Substitutions in a nanobody designed against a TusA family sulfurtransferase

The starting design is a nanobody that sits against the helices and neighbouring loops of an Actinomycetes TusA family sulfurtransferase, using its three CDR loops and part of its framework. All structures and outcomes here come from comparing computed complexes, not from measurements.

Target: MNLELDCRGLLCPLPVIKLAKALPTVAVGDTVTVLADDPAAATDIAAWCRMRAQELVSAAENTYVVRRLS

Starting nanobody: EVQLVESGGGVVQPGGSLRLSCAASGFTLSTYSLYWYRQAAGIERELIASISSRGSTHYVDSVKGRFTISRDNSENTMYLQMNSLRAEDTGLYYCAAFRFGASGDPDDFDFYWGQGTLVTVSS

The two are predicted to dock like this:
Amino acid sequence: MNLELDCRGLLCPLPVIKLAKALPTVAVGDTVTVLADDPAAATDIAAWCRMRAQELVSAAENTYVVRRLS
Amino acid sequence: EVQLVESGGGVVQPGGSLRLSCAASGFTLSTYSLYWYRQAAGIERELIASISSRGSTHYVDSVKGRFTISRDNSENTMYLQMNSLRAEDTGLYYCAAFRFGASGDPDDFDFYWGQGTLVTVSS
């Protein structure tokens, strides 16, 4: 299952906070896709994934796909 | 008490350089992601550069190659070296610091802003 969070127009730290709240709502193995205009989201999301041991599947300009691993 | 204080802003001619500083007090920067934002008149505040706690940097296209973000954890300070300044770089420059807390609760985070330092690029 792929959940999409539209965080365009939001500044740090809102995109990564919304991701952190949303990821537990999907099953392990599922993904959450974050759309974010603020490029600080890249730094924040990567750091959060390392801290929580989740997978950053892809990170393009404005689009970040995170897979729940636990 | 916790503060971020920007300094180094001023008036400079096009093509000039400035170095901004962001000094933290009341906390240590070493585990934080750090950011420079700017706000020009009539425009929303926008990110220009970021640096992770591990030193990884990111820049928006409009400043890439001209600005350099850096951190000095021993001085508890972040810097923005701004070269080849243009009139469109005029604005109020803010630093910010962010990290999640150790609890795992997504509402457990630290986020701090400075009050800004003004940069004016005019001939």

Numbering is sequential along each chain, not an antibody scheme. The nanobody's CDR3 covers a mostly hydrophobic patch running from target Cys12 and Pro13 to Trp48 and Met51. CDR1, CDR2 and the framework meet the more polar stretch from target Asp38 to Asp44.

The first mutant changes CDR3 aspartate 107, which forms a salt bridge with target Lys21, to tyrosine. This is predicted to weaken binding. The tyrosine cannot be placed reliably, but losing the charge pair is a likely cause.

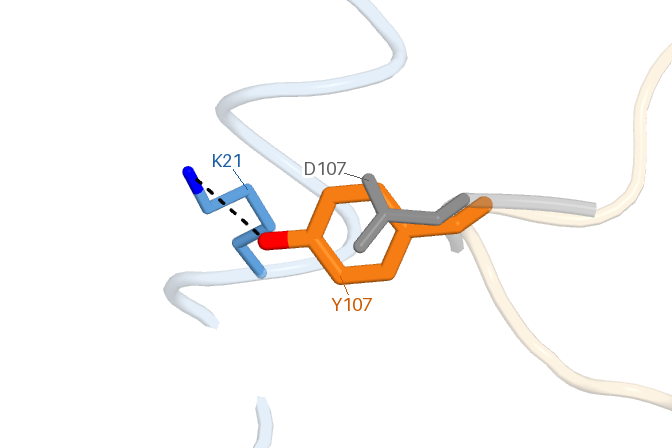
Aspartate 107 to tyrosine beside target Lys21, with the old side chain gray, the new one orange and the target residue blue. Dashes in these pictures mark polar contacts in a single prediction; a bond that most other predictions lack is treated as absent in the text.

Next, CDR2 serine 50, hydrogen bonded to target Thr43, goes to tyrosine. The mutant ranks about level with the start and is not kept. Tyr50 rests against target Ala40 and Thr43 and hydrogen bonds to Asp44, while nanobody Phe98 and Phe111 lose contacts with target Asp44 and Cys12, respectively. New contacts with target Leu11 and Ile17 also appear, so gains and losses may cancel.

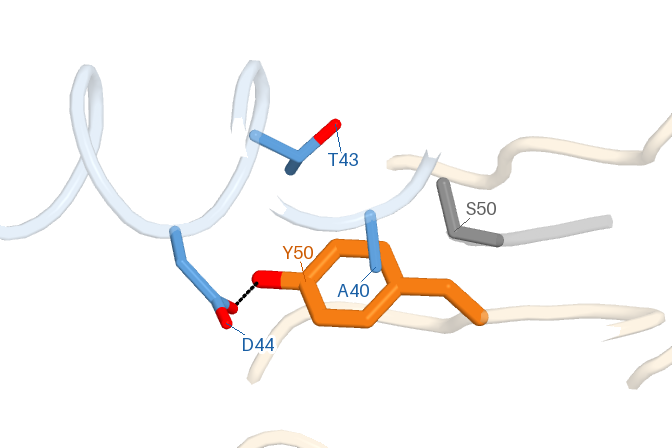
Serine 50 to tyrosine, with target Ala40, Thr43 and Asp44.

A CDR3 double mutant takes phenylalanine 100 to tyrosine and proline 106 to isoleucine. Phe100 nestles among target Val16, Ile17, Ala20, Trp48 and Met51, and Pro106 lies against target Ala20 and Lys21. By the model, this mutant is less likely to bind. Its pose is uncertain, and either the added hydroxyl or a looser loop could be responsible.

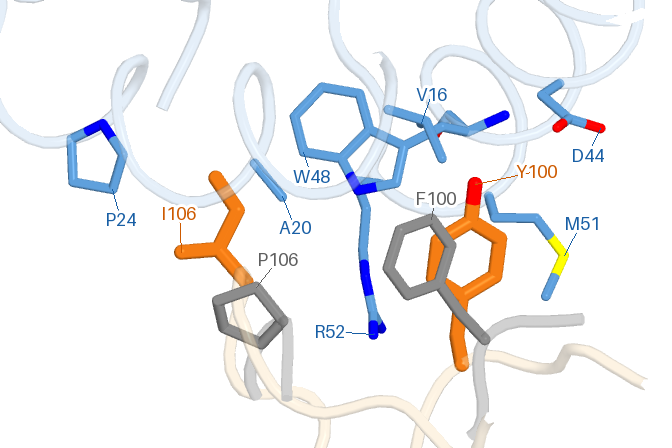
Phenylalanine 100 to tyrosine and proline 106 to isoleucine, with target residues including Val16, Ala20, Trp48 and Met51.

Serine 52 in CDR2 only grazes target Thr43. Changing it to glycine is predicted to be harmless but no help, so serine stays. Glycine makes the same marginal contact, and nanobody Phe98 loses touch with target Asp44. The serine hydroxyl seems to contribute little.

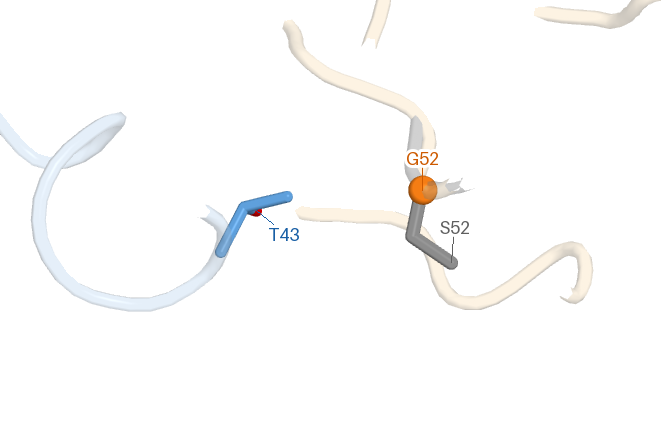
Serine 52 to glycine, near target Thr43.

Serine 52 to threonine then comes with aspartate 110 to glutamate, at a CDR3 position that has no consistent target contact. Together they are predicted to strengthen binding greatly, and both enter the running best. Neither new residue holds a steady contact with the target, so the contacts do not explain the gain, and neither substitution can be credited alone.

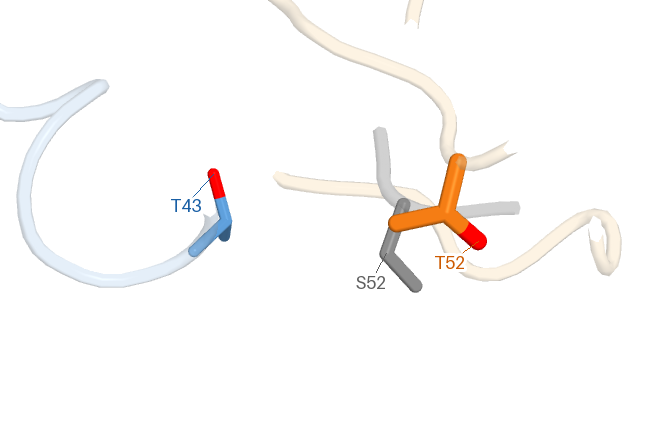
Serine 52 to threonine, near target Thr43.

On that background, CDR2 histidine 58, which brushes target Pro39 and Thr43, goes to phenylalanine. The mutant ranks far lower. The new ring does pack against Pro39, so the contacts give no clear reason, though histidine's polarity may suit this site better.

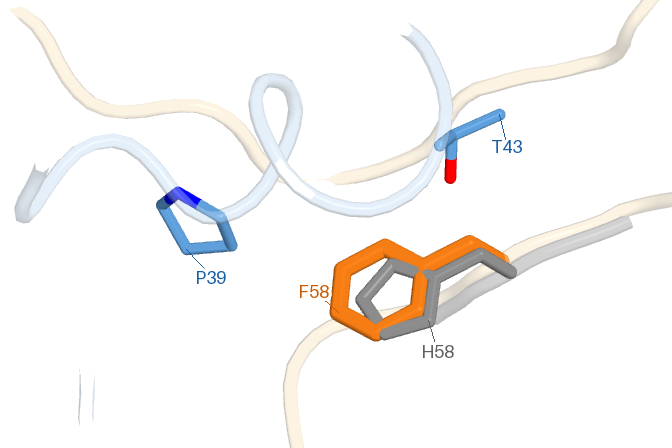
Histidine 58 to phenylalanine, with target Pro39 and Thr43.

Proline 106 to lysine replaces the ring lying against target Ala20 and Lys21. The prediction is sharply impaired binding. No dependable pose emerges, but lysine would bring a positive charge near Lys21 and remove proline's restraint on the loop.

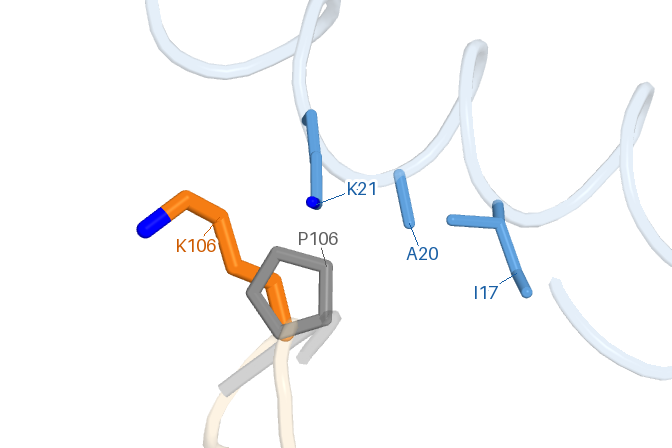
Proline 106 to lysine, with target Ile17, Ala20 and Lys21.

Arginine 54 to tryptophan alters a CDR2 residue that sits close to the like charge of target Arg50. The substitution is predicted to be harmful. Tryptophan removes the apparent repulsion and lies against target Ala47 and Arg50, which leaves the loss unexplained by contacts.

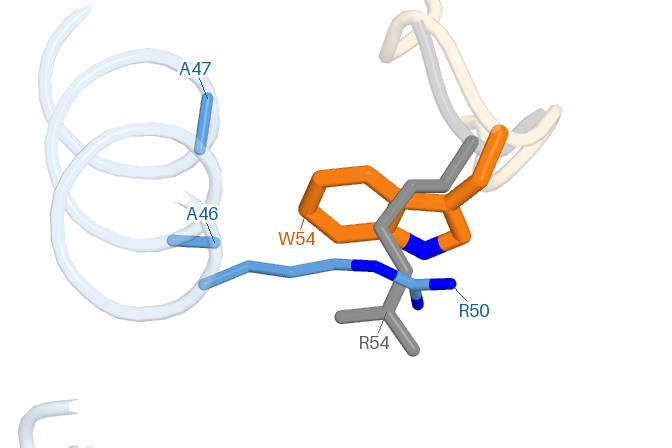
Arginine 54 to tryptophan, with target Ala46, Ala47 and Arg50 and the old binder laid onto the new pose.

Phenylalanine 100 to tyrosine is now paired with aspartate 107 to methionine, changing both the ring beside target Trp48 and the partner of target Lys21. This mutant is much less likely to bind, by the model. Neither side chain has a trustworthy position. Methionine cannot form the salt bridge, but its share of the loss is unknown.

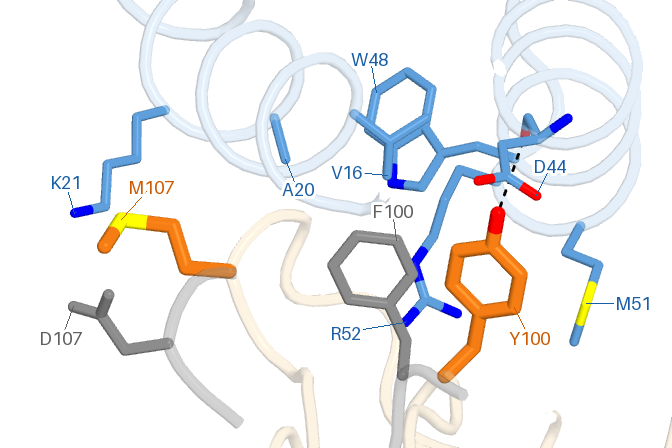
Phenylalanine 100 to tyrosine and aspartate 107 to methionine, with target residues including Val16, Lys21, Trp48 and Met51.

The next mutant carries only phenylalanine 100 to tyrosine, within the target's cluster of Val16, Ile17, Ala20, Trp48 and Met51. It ranks far below the running best. The pose is unsettled, but burying a hydroxyl among nonpolar side chains is a plausible cost. This substitution could account for much of the loss in both double mutants that contain it.

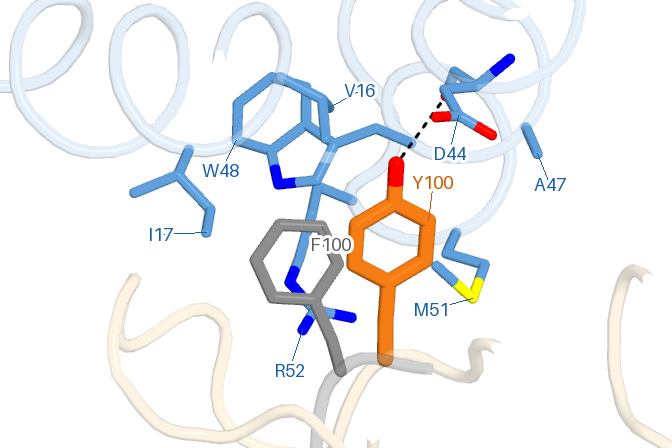
Phenylalanine 100 to tyrosine, with target residues including Val16, Ile17, Trp48 and Met51.

Another pair is tyrosine 35 to arginine and phenylalanine 98 to aspartate. In CDR1, Tyr35 touches target Cys12 and Ala40 and hydrogen bonds to Asp44, while in CDR3, Phe98 covers target Cys12, Pro13, Val16, Ile17 and Asp44. Binding is predicted to weaken greatly. The new contacts cannot be read with confidence. Losing two central rings and putting a carboxylate near target Asp44 may both contribute.

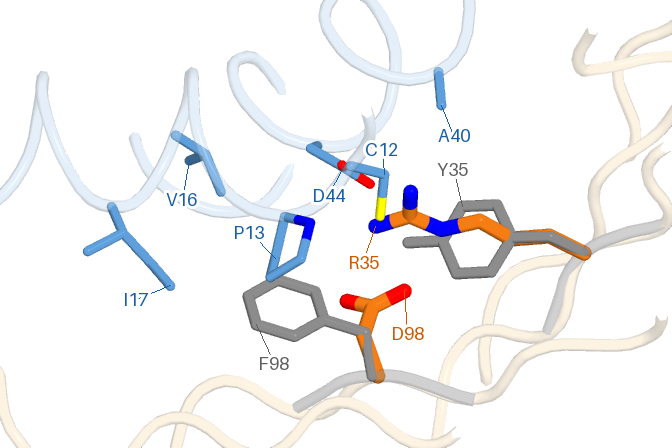
Tyrosine 35 to arginine and phenylalanine 98 to aspartate, laid onto the earlier pose, with target residues including Cys12, Pro13, Ala40 and Asp44.

Phenylalanine 98 to leucine, at the same patch, is combined with glycine 104 to tyrosine, where CDR3 skims target Arg52. The combination is predicted to be very harmful, and the model finds no convincing pose. Leucine may fill the patch less well, or the loop may need glycine's flexibility.

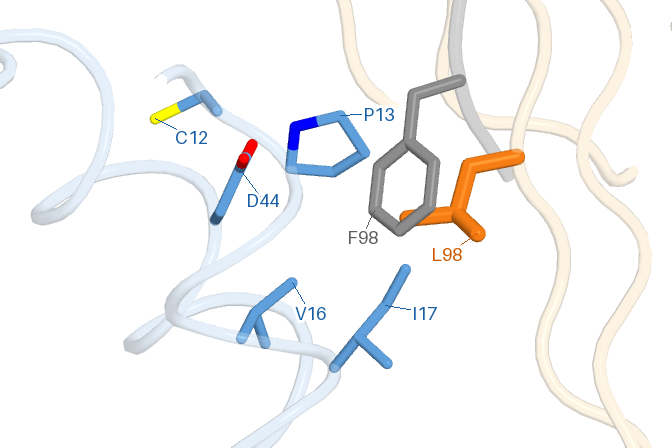
Phenylalanine 98 to leucine, with target Cys12, Pro13, Val16, Ile17 and Asp44.

Histidine 58 to asparagine and glycine 104 to aspartate both alter light contacts, the former with target Pro39 and Thr43 and the latter with target Arg52. The mutant ranks lower. Asn58 keeps its faint contacts, and Asp104 gains a salt bridge to Arg52. Any benefit from that bridge is presumably outweighed by losing the histidine, the glycine or both.

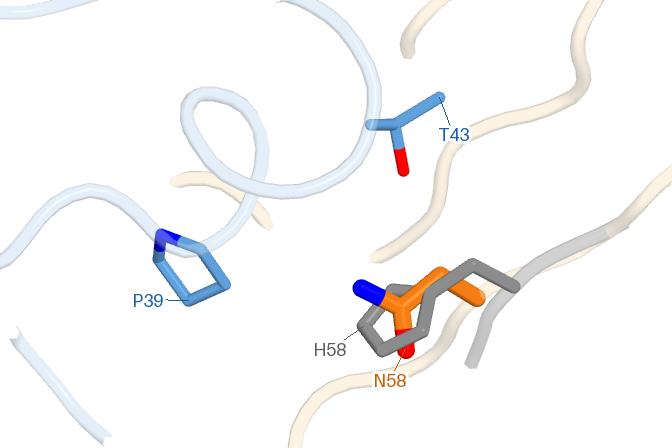
Histidine 58 to asparagine, with target Pro39 and Thr43.

Serine 50, which in the running best only just reaches target Thr43, goes to aspartate. This is predicted to improve binding and is carried forward. Asp50 both hydrogen bonds to Thr43 and packs against it. A compact acceptor probably secures this contact without the rearrangement seen with tyrosine.

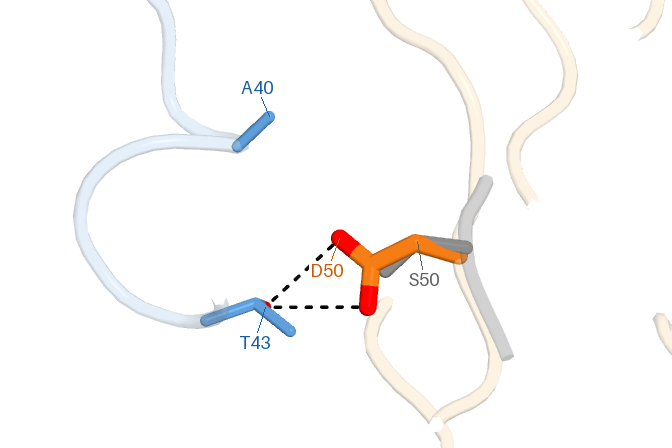
Serine 50 to aspartate, with target Ala40 and Thr43.

Phenylalanine 109 to tryptophan enlarges a CDR3 ring resting on target Pro13 and Ile17. By the model, binding becomes far less likely. Trp109 leaves Pro13 and contacts target Val16, Ile17, Ala20 and Trp48, the territory of nanobody Phe100. That residue trades target Ile17 and Ala20 for Ala47, and nanobody Tyr35 loses its packing against target Asp44. The larger ring appears to crowd its neighbour out of place.

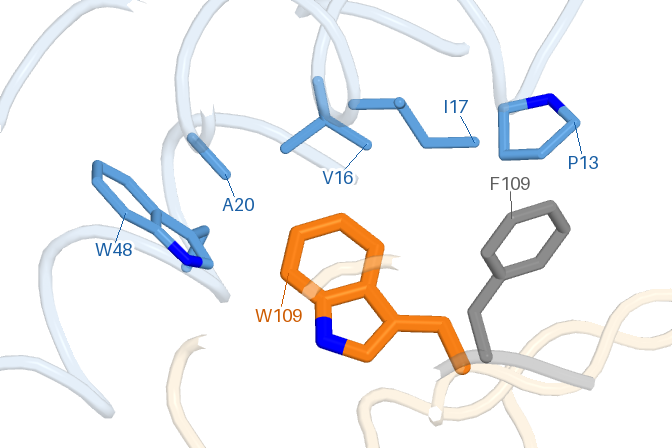
Phenylalanine 109 to tryptophan, with target Pro13, Val16, Ile17, Ala20 and Trp48.

Aspartate 107 to tyrosine is tried on the current running best, where the aspartate still pairs with target Lys21. It is predicted to impair binding severely. The tyrosine's placement is again unreliable, but a loss on two backgrounds suggests that the salt bridge matters.

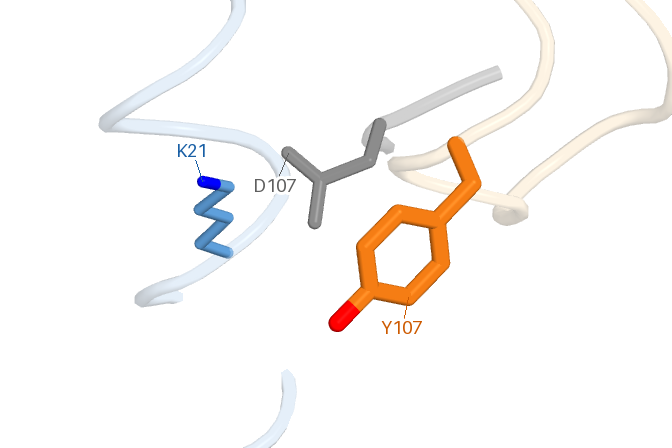
Aspartate 107 to tyrosine, laid onto the earlier pose, with target Lys21.

The best design overall carries serine 50 to aspartate, serine 52 to threonine and aspartate 110 to glutamate. It ranks far higher than the start, and its interface is predicted with confidence.

Final nanobody: EVQLVESGGGVVQPGGSLRLSCAASGFTLSTYSLYWYRQAAGIERELIADITSRGSTHYVDSVKGRFTISRDNSENTMYLQMNSLRAEDTGLYYCAAFRFGASGDPDDFEFYWGQGTLVTVSS

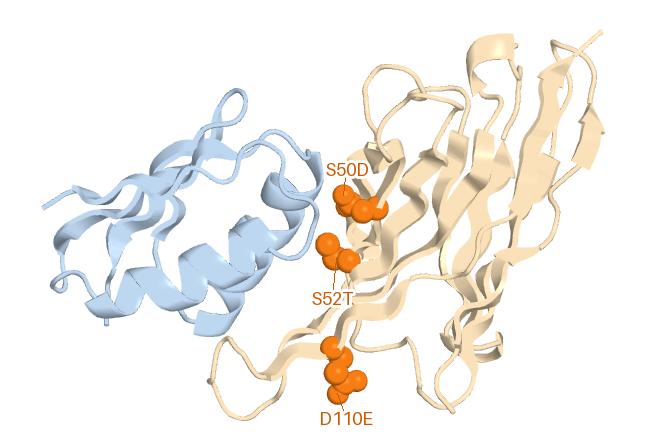
The final complex, with the target pale blue, the nanobody pale orange and the side chains that differ from the start as orange spheres.

For this target, the predictions favor a binder with closely fitted phenylalanines at 98, 100, 109 and 111 over the hydrophobic patch, and Pro106 against target Ala20 and Lys21. Around that core they favor matched polar partners: binder Asp107 for target Lys21, Tyr35 for target Asp44, Tyr37 for target Asp38 and Asp50 for target Thr43. Framework Leu47 and Val60 cover target Pro39, although they, like Tyr37 and Phe111, are untested by substitution. The binder's Thr52 and Glu110 are favored as a pair, and its Arg54 and His58 are best retained.

On the binder, the predictions argue against a hydroxyl on ring 100, a larger ring at 109, lysine at 106 and removing the negative charge at 107. They also caution against judging a substitution by its new contacts alone, since mutants that add packing or a salt bridge can still rank lower.